Side-chain replacements in a minibinder against a lipocalin-like protein

The starting design is a helical minibinder of 90 residues, modelled with three of its helices against the strands and loops of a lipocalin-like domain-containing protein from Flavobacteriales. All structures and changes in binding described here are computed predictions, not measurements.

Target sequence, possibly one domain of the protein: MKNFFKKFRLFLLLVTVISFTNCEDSNEVVSSELTIQQKVALLEESQWLLKGFEDRVMHTFKDSKQFTYYGTNNVFEENPIPGALNFTIEGNLITIDYNFGNINSYELTFSCNNSIVEFSQNGAVVKTLYKRGSNFQQCL

Starting binder sequence: MDDKEIVSKKFKVAHKISGKDFKKVAELLEKYGDEHQGIQVALQMYFLFKAKKASEEQIEGLKSFIKALKDKTENKAKKEFLESMLKKLE

Co-folded model of the target and the binder:
């Protein structure tokens, strides 16, 4: 009797461990499976270089605002420019207010270990940011 | 309808803004905005026009707008950035 219950408890523990291990793949979420809140959190954690202007324009995201820093030869000014852009989350989109009624919503797609983010409208990539200090070049 | 509302309506369809509209937008941004707003608008339009294959008229309008912004600023980094945008539009 006691040996049977010990073997049964050990079997249940092994099944439980296997089940958690099998579910771990869902916890190692690929960028395409992230919620918009998780995507915005990724934006907020880093400095972002603008594709095509990597040495001249950097963005940060903080307190529901997109900040812009100008640079020369990849040396960025200490302070952002005045007039940071307000952003919100609307459904699964980030919405950025460019002022004067110029409001644009984007789908965010992360790739390359979250070092590349594409801002898309209706399936078309509008702009791309690169995580500063990452090896994003290996995925280009 | 005031000038700000006219600009607002045009930006809701920003990828369709004509070259004539850019001159008006530049005037209204000078009157009611600042150079940083003008530069951020130019940058947004640059990417939208590239993504949506804007017409030659739209590209020329955007180039004129960027040139006007470049001529007004005394900041070297901003001038170089705006010049970089112009070169990528050529």
């Amino acid at each position: 009797m006691k040996n049977f219950f010990k073997k049964f408890r050990l079997f249940l523990l092994l099944v439980t461990v296997i089940s958690f291990t099998n579910c771990e793949d869902s916890n190692e979420v690929v960028s395409s499976e992230l919620t918009i809140q998780q995507k915005v959190a990724l934006l907020e954690e880093s400095q972002w270089l603008l594709k095509g202007f990597e040495d001249r324009v950097m963005h940060t995201f903080k307190d529901s605002k997109q900040f812009t820093y100008y640079g020369t030869n990849n040396v960025f000014e200490e302070n952002p420019i005045p007039g940071a852009l307000n952003f919100t989350i609307e459904g699964n989109l980030i919405t950025i207010d460019y002022n004067f009624g110029n409001i644009n919503s984007y789908e965010l797609t992360f790739s390359c270990n979250n070092s590349i983010v594409e801002f898309s409208q209706n399936g078309a990539v509008v702009k791309t940011l690169y995580k500063r200090g990452s090896n994003f070049q290996q995925c280009l | 309808m005031d000038d700000k509302e006219i600009v607002s309506k045009k930006f809701k369809v920003a990828h369709k803004i004509s070259g004539k509209d850019f001159k008006k937008v530049a005037e209204l941004l000078e009157k009611y905005g600042d150079e940083h707003q003008g530069i951020q608008v130019a940058l947004q339009m640059y990417f939208l026009f590239k993504a949506k294959k804007a017409s030659e008229e739209q590209i020329e309008g955007l180039k004129s707008f960027i040139k006007a912004l470049k001529d007004k600023t005394e900041n070297k980094a901003k001038k170089e950035f705006l010049e970089s945008m112009l070169k990528k539009l050529e």

The binder's helix 3 reaches across the site, from the target's Ile81 to its Leu50 and Val126. Helix 1 meets the target loop carrying Phe100, while helix 5 lies against the target's Phe53, Arg56 and Tyr70. Each mutant is made from the best design so far and compared with it, and every replacement is in the binder.

The first mutant is Leu43Tyr, in helix 3, where the leucine rests on the target's Leu50. It ranks far better and becomes the best design so far. Tyrosine keeps that contact and reaches the target's His59 and Lys127, touching and hydrogen bonding to both. The binder's Lys4 and Ala77 also gain contacts. A ring tipped with a hydroxyl seems well matched to this partly greasy, partly polar patch.

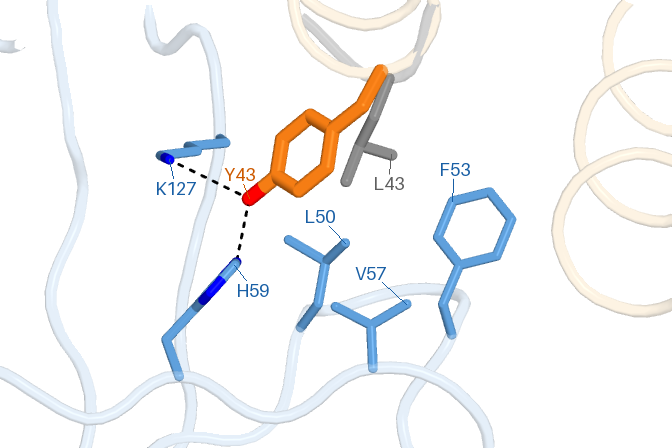
Leu43Tyr is shown with the old side chain gray, the new one orange and the target's Leu50, Phe53, Val57, His59 and Lys127 blue. Here and below, any dashes link polar atoms that lie close in one sampled model; the text counts only contacts that most of the models share.

Val41Gln changes a helix 3 residue that only grazes the target's Tyr98. The mutant ranks far worse and is dropped. Its placement on the target is too uncertain to read contacts from. Possibly the valine supports the binder's own fold in a way that polar glutamine cannot.

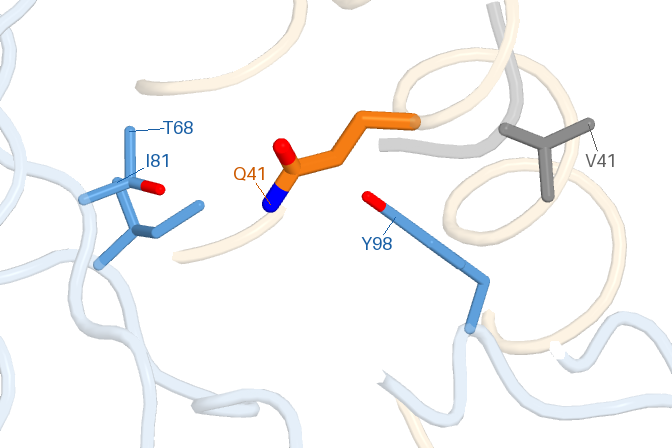
Val41Gln is shown near the target's Thr68, Ile81 and Tyr98.

His36Asn, also in helix 3, replaces a ring that leans on the target's loop residues Ile81 and Pro82. This ranks better and is carried forward with Tyr43. Asparagine touches only Ile81, so added contact does not explain the gain. A smaller polar side chain may simply sit more easily beside the loop.

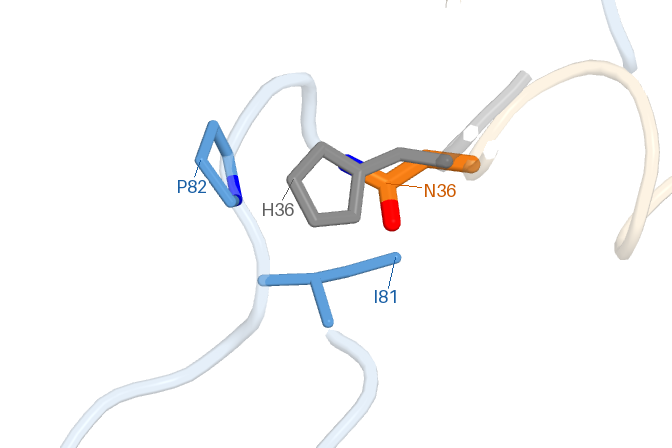
His36Asn is shown beside the target's Ile81 and Pro82.

Val41Gln is now tried in the design containing Asn36, where the valine brushes the target's Phe100 and Asn102. Again it ranks far worse and is discarded, with no reliable model of the complex. The repeat suggests that a residue can matter even when it hardly meets the target.

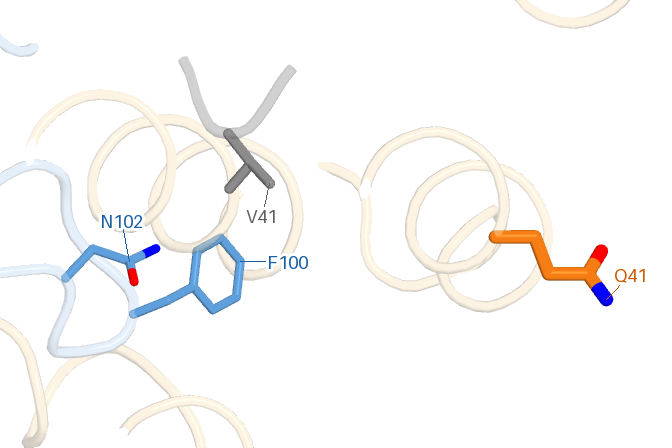
Val41Gln, laid onto the earlier design's pose, is shown near the target's Phe100 and Asn102.

In helix 1, Val7Leu lengthens a side chain that just reaches the target's Phe100. The mutant ranks better, making it the new best design so far. Leucine settles against that ring, and the binder's Phe11 picks up contact with it too, although the binder's Leu48 leaves the target's Val126. Fuller nonpolar cover of Phe100 is the likely benefit.

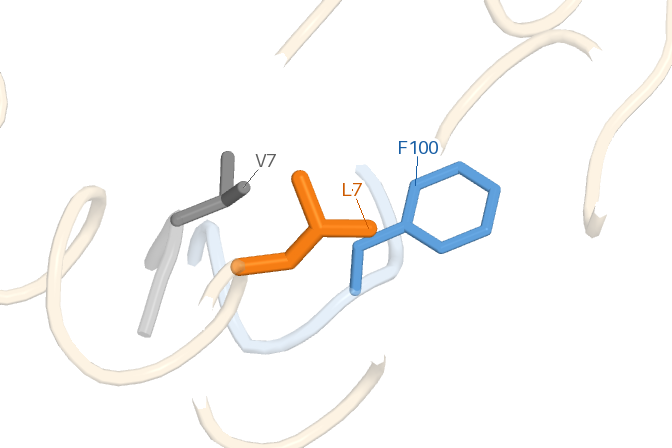
Val7Leu is shown with the target's Phe100.

Ala51Arg puts a long, charged side chain in helix 3, where alanine touches the target's Val126. It ranks worse, so alanine stays. Arginine still meets Val126, but the binder's Phe47 loses that residue and its Gln40 loses the target's Ile81. The extra bulk may nudge the helix, and the charge finds no partner.

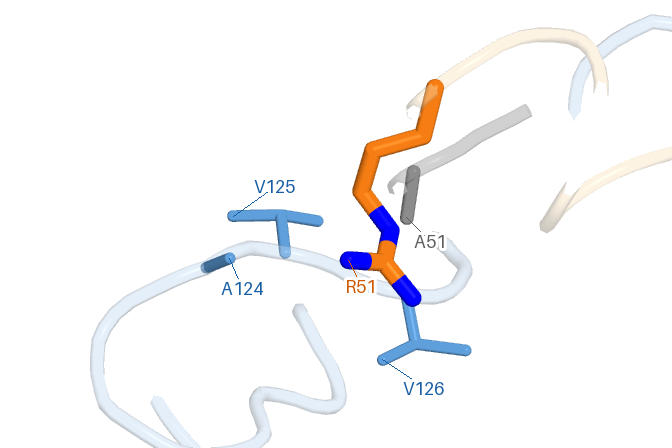
Ala51Arg is shown next to the target's Ala124, Val125 and Val126.

Ser84Met alters a helix 5 residue lying against the target's Phe53. The ranking is about the same, and serine is retained. Methionine touches the same ring and nothing new, so its greater nonpolar surface apparently adds little here.

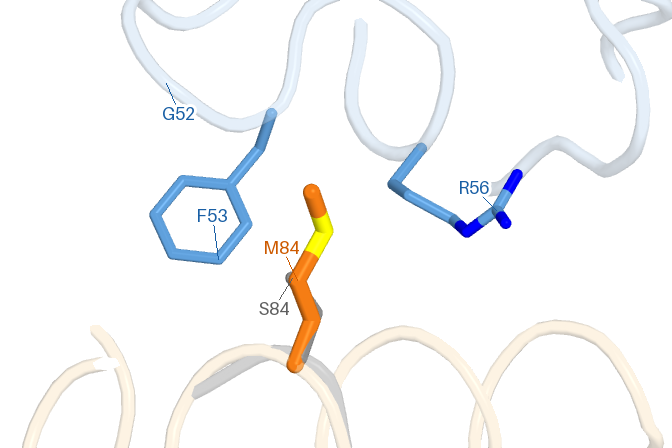
Ser84Met is shown with the target's Gly52, Phe53 and Arg56.

Ser8Trp changes a helix 1 residue whose backbone hydrogen bonds to the backbone of the target's Phe100. The result ranks far worse and is set aside. Tryptophan still bonds to that backbone and adds contact with the target's Gly101 and Asn102, and new contacts form elsewhere. However, the binder's Leu7 loses Phe100, and its Phe11 loses both Phe100 and Asn102. The large ring probably displaces neighbours that fitted the loop well.

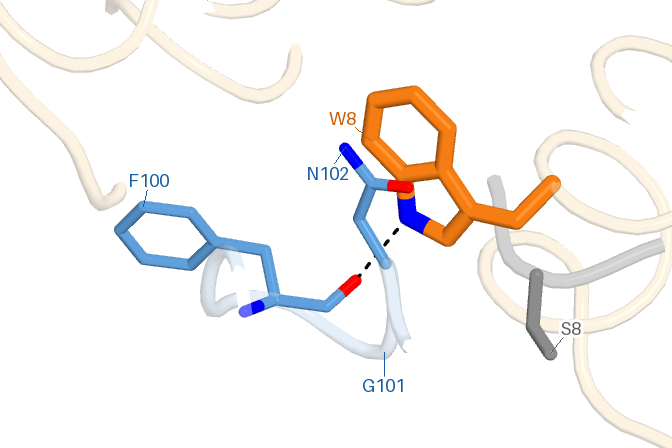
Ser8Trp is shown with the target's Phe100, Gly101 and Asn102, with the old binder laid onto the new pose.

Phe81Val shrinks a helix 5 side chain that sits among the target's Phe53, Val57 and Tyr70. This mutant ranks far worse, and phenylalanine remains. Valine touches the target's Arg56 and Val57 but neither aromatic ring. The binder's Tyr43 shifts toward Val57 and Tyr70, giving up its bond to the target's His59. Valine seems too small to fill the space.

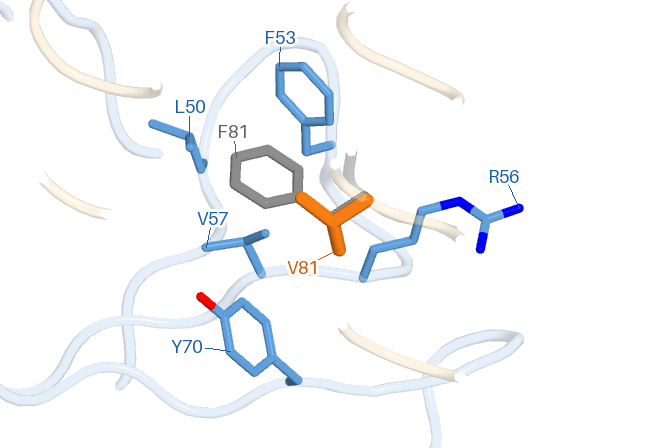
Phe81Val is shown among the target's Leu50, Phe53, Arg56, Val57 and Tyr70.

Phe11Tyr adds a hydroxyl to the helix 1 ring that contacts the target's Phe100 and Asn102. It ranks worse and is not kept. Tyrosine has the same partners, and the binder's Leu48 regains the target's Val126, so the contacts leave the decline unexplained. The hydroxyl, which makes no hydrogen bond to the target, may be costly to shield from water.

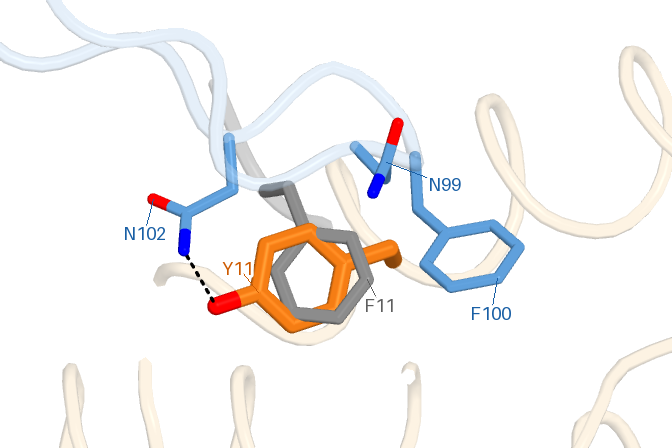
Phe11Tyr is shown with the target's Asn99, Phe100 and Asn102, with the old binder laid onto the new pose.

Asn36Phe returns to the helix 3 position touching the target's Ile81. The mutant ranks far worse, leaving asparagine in place. No trustworthy bound arrangement emerges, so any explanation is tentative. Still, asparagine outranks both histidine and phenylalanine, which fits a spot with little room for a ring.

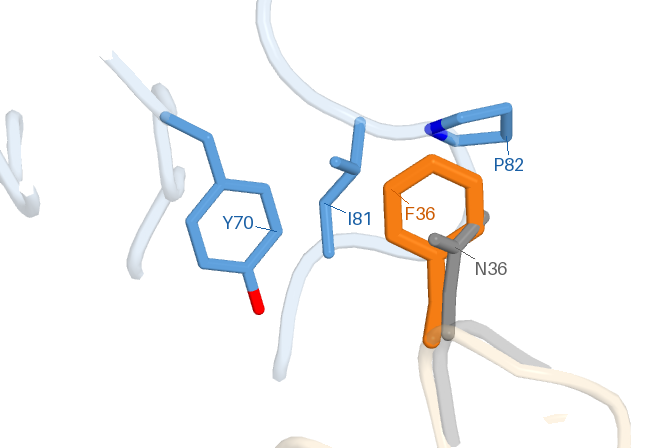
Asn36Phe, laid onto the earlier design's pose, is shown near the target's Tyr70, Ile81 and Pro82.

Lys78Met removes the charge from a helix 5 side chain that lies along the target's Tyr70. It ranks far worse and is rejected. Methionine keeps that contact, and the binder's Gln37 gains the target's Asn99. Meanwhile, the binder's Tyr43 loses the target's Leu50 and its bond to Lys127, and the binder's Phe11 loses Phe100. Lysine's charge may help seat the binder, though the local contacts do not show how.

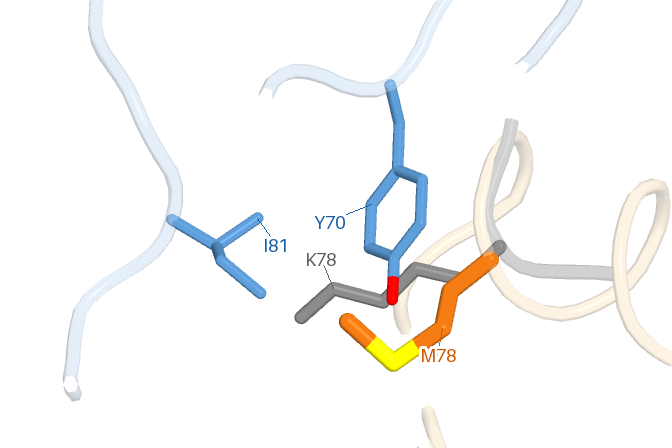
Lys78Met is shown with the target's Tyr70 and Ile81.

Phe47Tyr modifies the helix 3 ring nestled among the target's Leu50, Phe53, Val126 and Lys127. This ranks far worse, so Phe47 is kept. Tyrosine hydrogen bonds to the backbone of the target's Lys51 but loses Lys127. The binder's Phe11, Gln40 and Tyr43 also lose nonpolar contacts. Accommodating the hydroxyl appears to disturb the wider fit by more than the new bond repays.

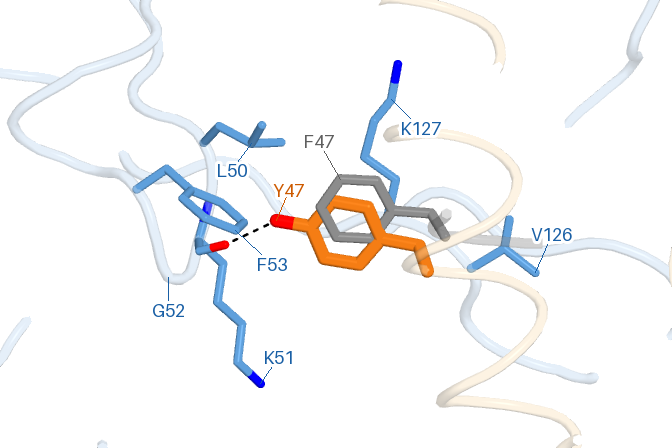
Phe47Tyr is shown among the target's Leu50, Lys51, Gly52, Phe53, Val126 and Lys127.

Tyr43Trp enlarges the ring that touches the target's Leu50 and hydrogen bonds to its His59 and Lys127. The mutant ranks worse, and tyrosine stays. Tryptophan contacts the target's His59 and Tyr98 but gives up Leu50, Lys127 and both hydrogen bonds. Since leucine also lacks those bonds, tyrosine's advantage probably owes more to its well-placed hydroxyl than to size alone.

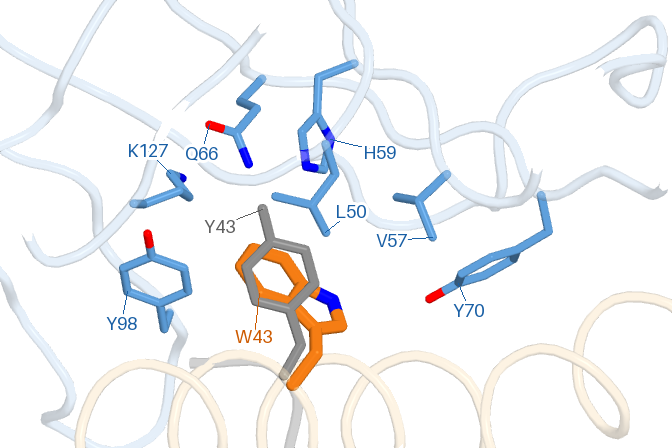
Tyr43Trp is shown with the target's Leu50, Val57, His59, Gln66, Tyr70, Tyr98 and Lys127.

Gln37Arg introduces a positive charge in helix 3, where glutamine rests against the target's Phe100. It ranks worse and goes no further. Arginine touches the same ring, and no other contacts change to account for the drop. An unpaired charge may be less welcome here than a neutral amide.

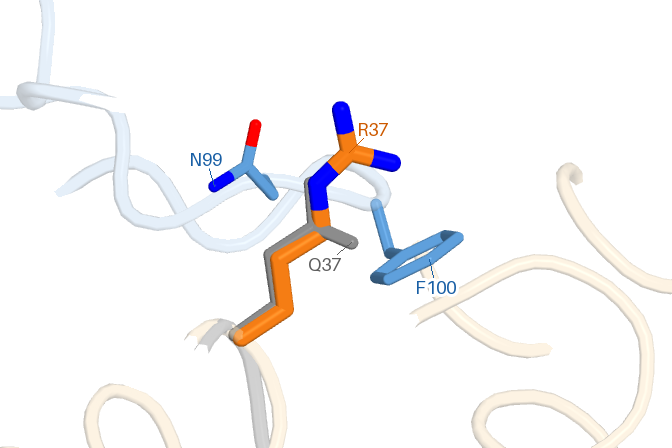
Gln37Arg is shown beside the target's Asn99 and Phe100.

Phe47Asn puts a small amide in place of the ring contacting the target's Leu50, Phe53, Val126 and Lys127. The outcome is a far worse ranking, and the replacement is dropped. Asparagine keeps only Val126, to whose backbone it hydrogen bonds, and the binder's Tyr43 loses its bond to the target's His59. As with tyrosine at position 47, a new backbone bond apparently cannot replace the fit of a wholly nonpolar ring.

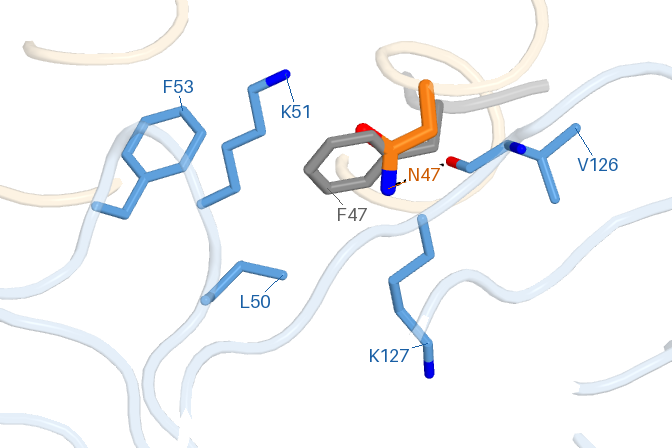
Phe47Asn is shown with the target's Leu50, Lys51, Phe53, Val126 and Lys127.

The best design overall is Val7Leu + His36Asn + Leu43Tyr. It ranks far better than the start, and its interface is predicted with confidence.

Final binder sequence: MDDKEILSKKFKVAHKISGKDFKKVAELLEKYGDENQGIQVAYQMYFLFKAKKASEEQIEGLKSFIKALKDKTENKAKKEFLESMLKKLE

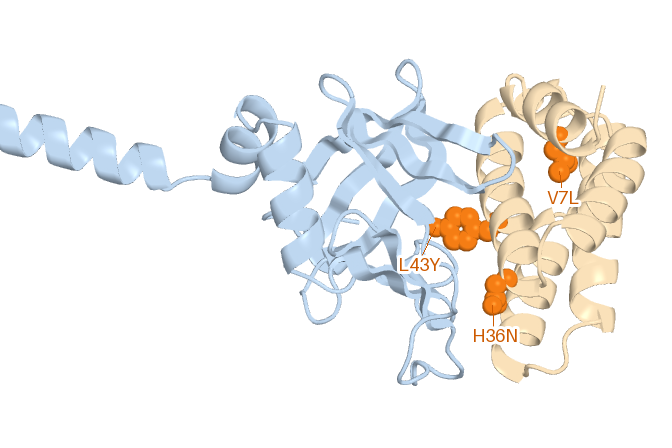
The whole final complex is shown with the target pale blue, the binder pale orange and the side chains that differ from the start as orange spheres.

Against this target, the predictions favor a nonpolar core made of the binder's Phe47 and Phe81, both meeting the target's Phe53, with Phe47 also reaching Leu50 and Val126, and Phe81 reaching Val57 and Tyr70. Beside them, binder position 43 is best served by a tyrosine that hydrogen bonds to the target's His59 and Lys127. Around the target's Phe100, they favor the binder's nonpolar Leu7 and Phe11, a small Ser8 and a neutral Gln37. Beside the target's Ile81, they prefer a compact asparagine at binder position 36.

The predictions also favor keeping the binder's Val41, Ala51 and Lys78, while position 84 accepts serine or methionine. They argue against large rings at binder positions 8 and 36, tryptophan at 43, added hydroxyls at 11 and 47, small side chains at 47 and 81, and arginine at 37 or 51. Here, a new hydrogen bond is predicted to help when the surrounding nonpolar fit survives it.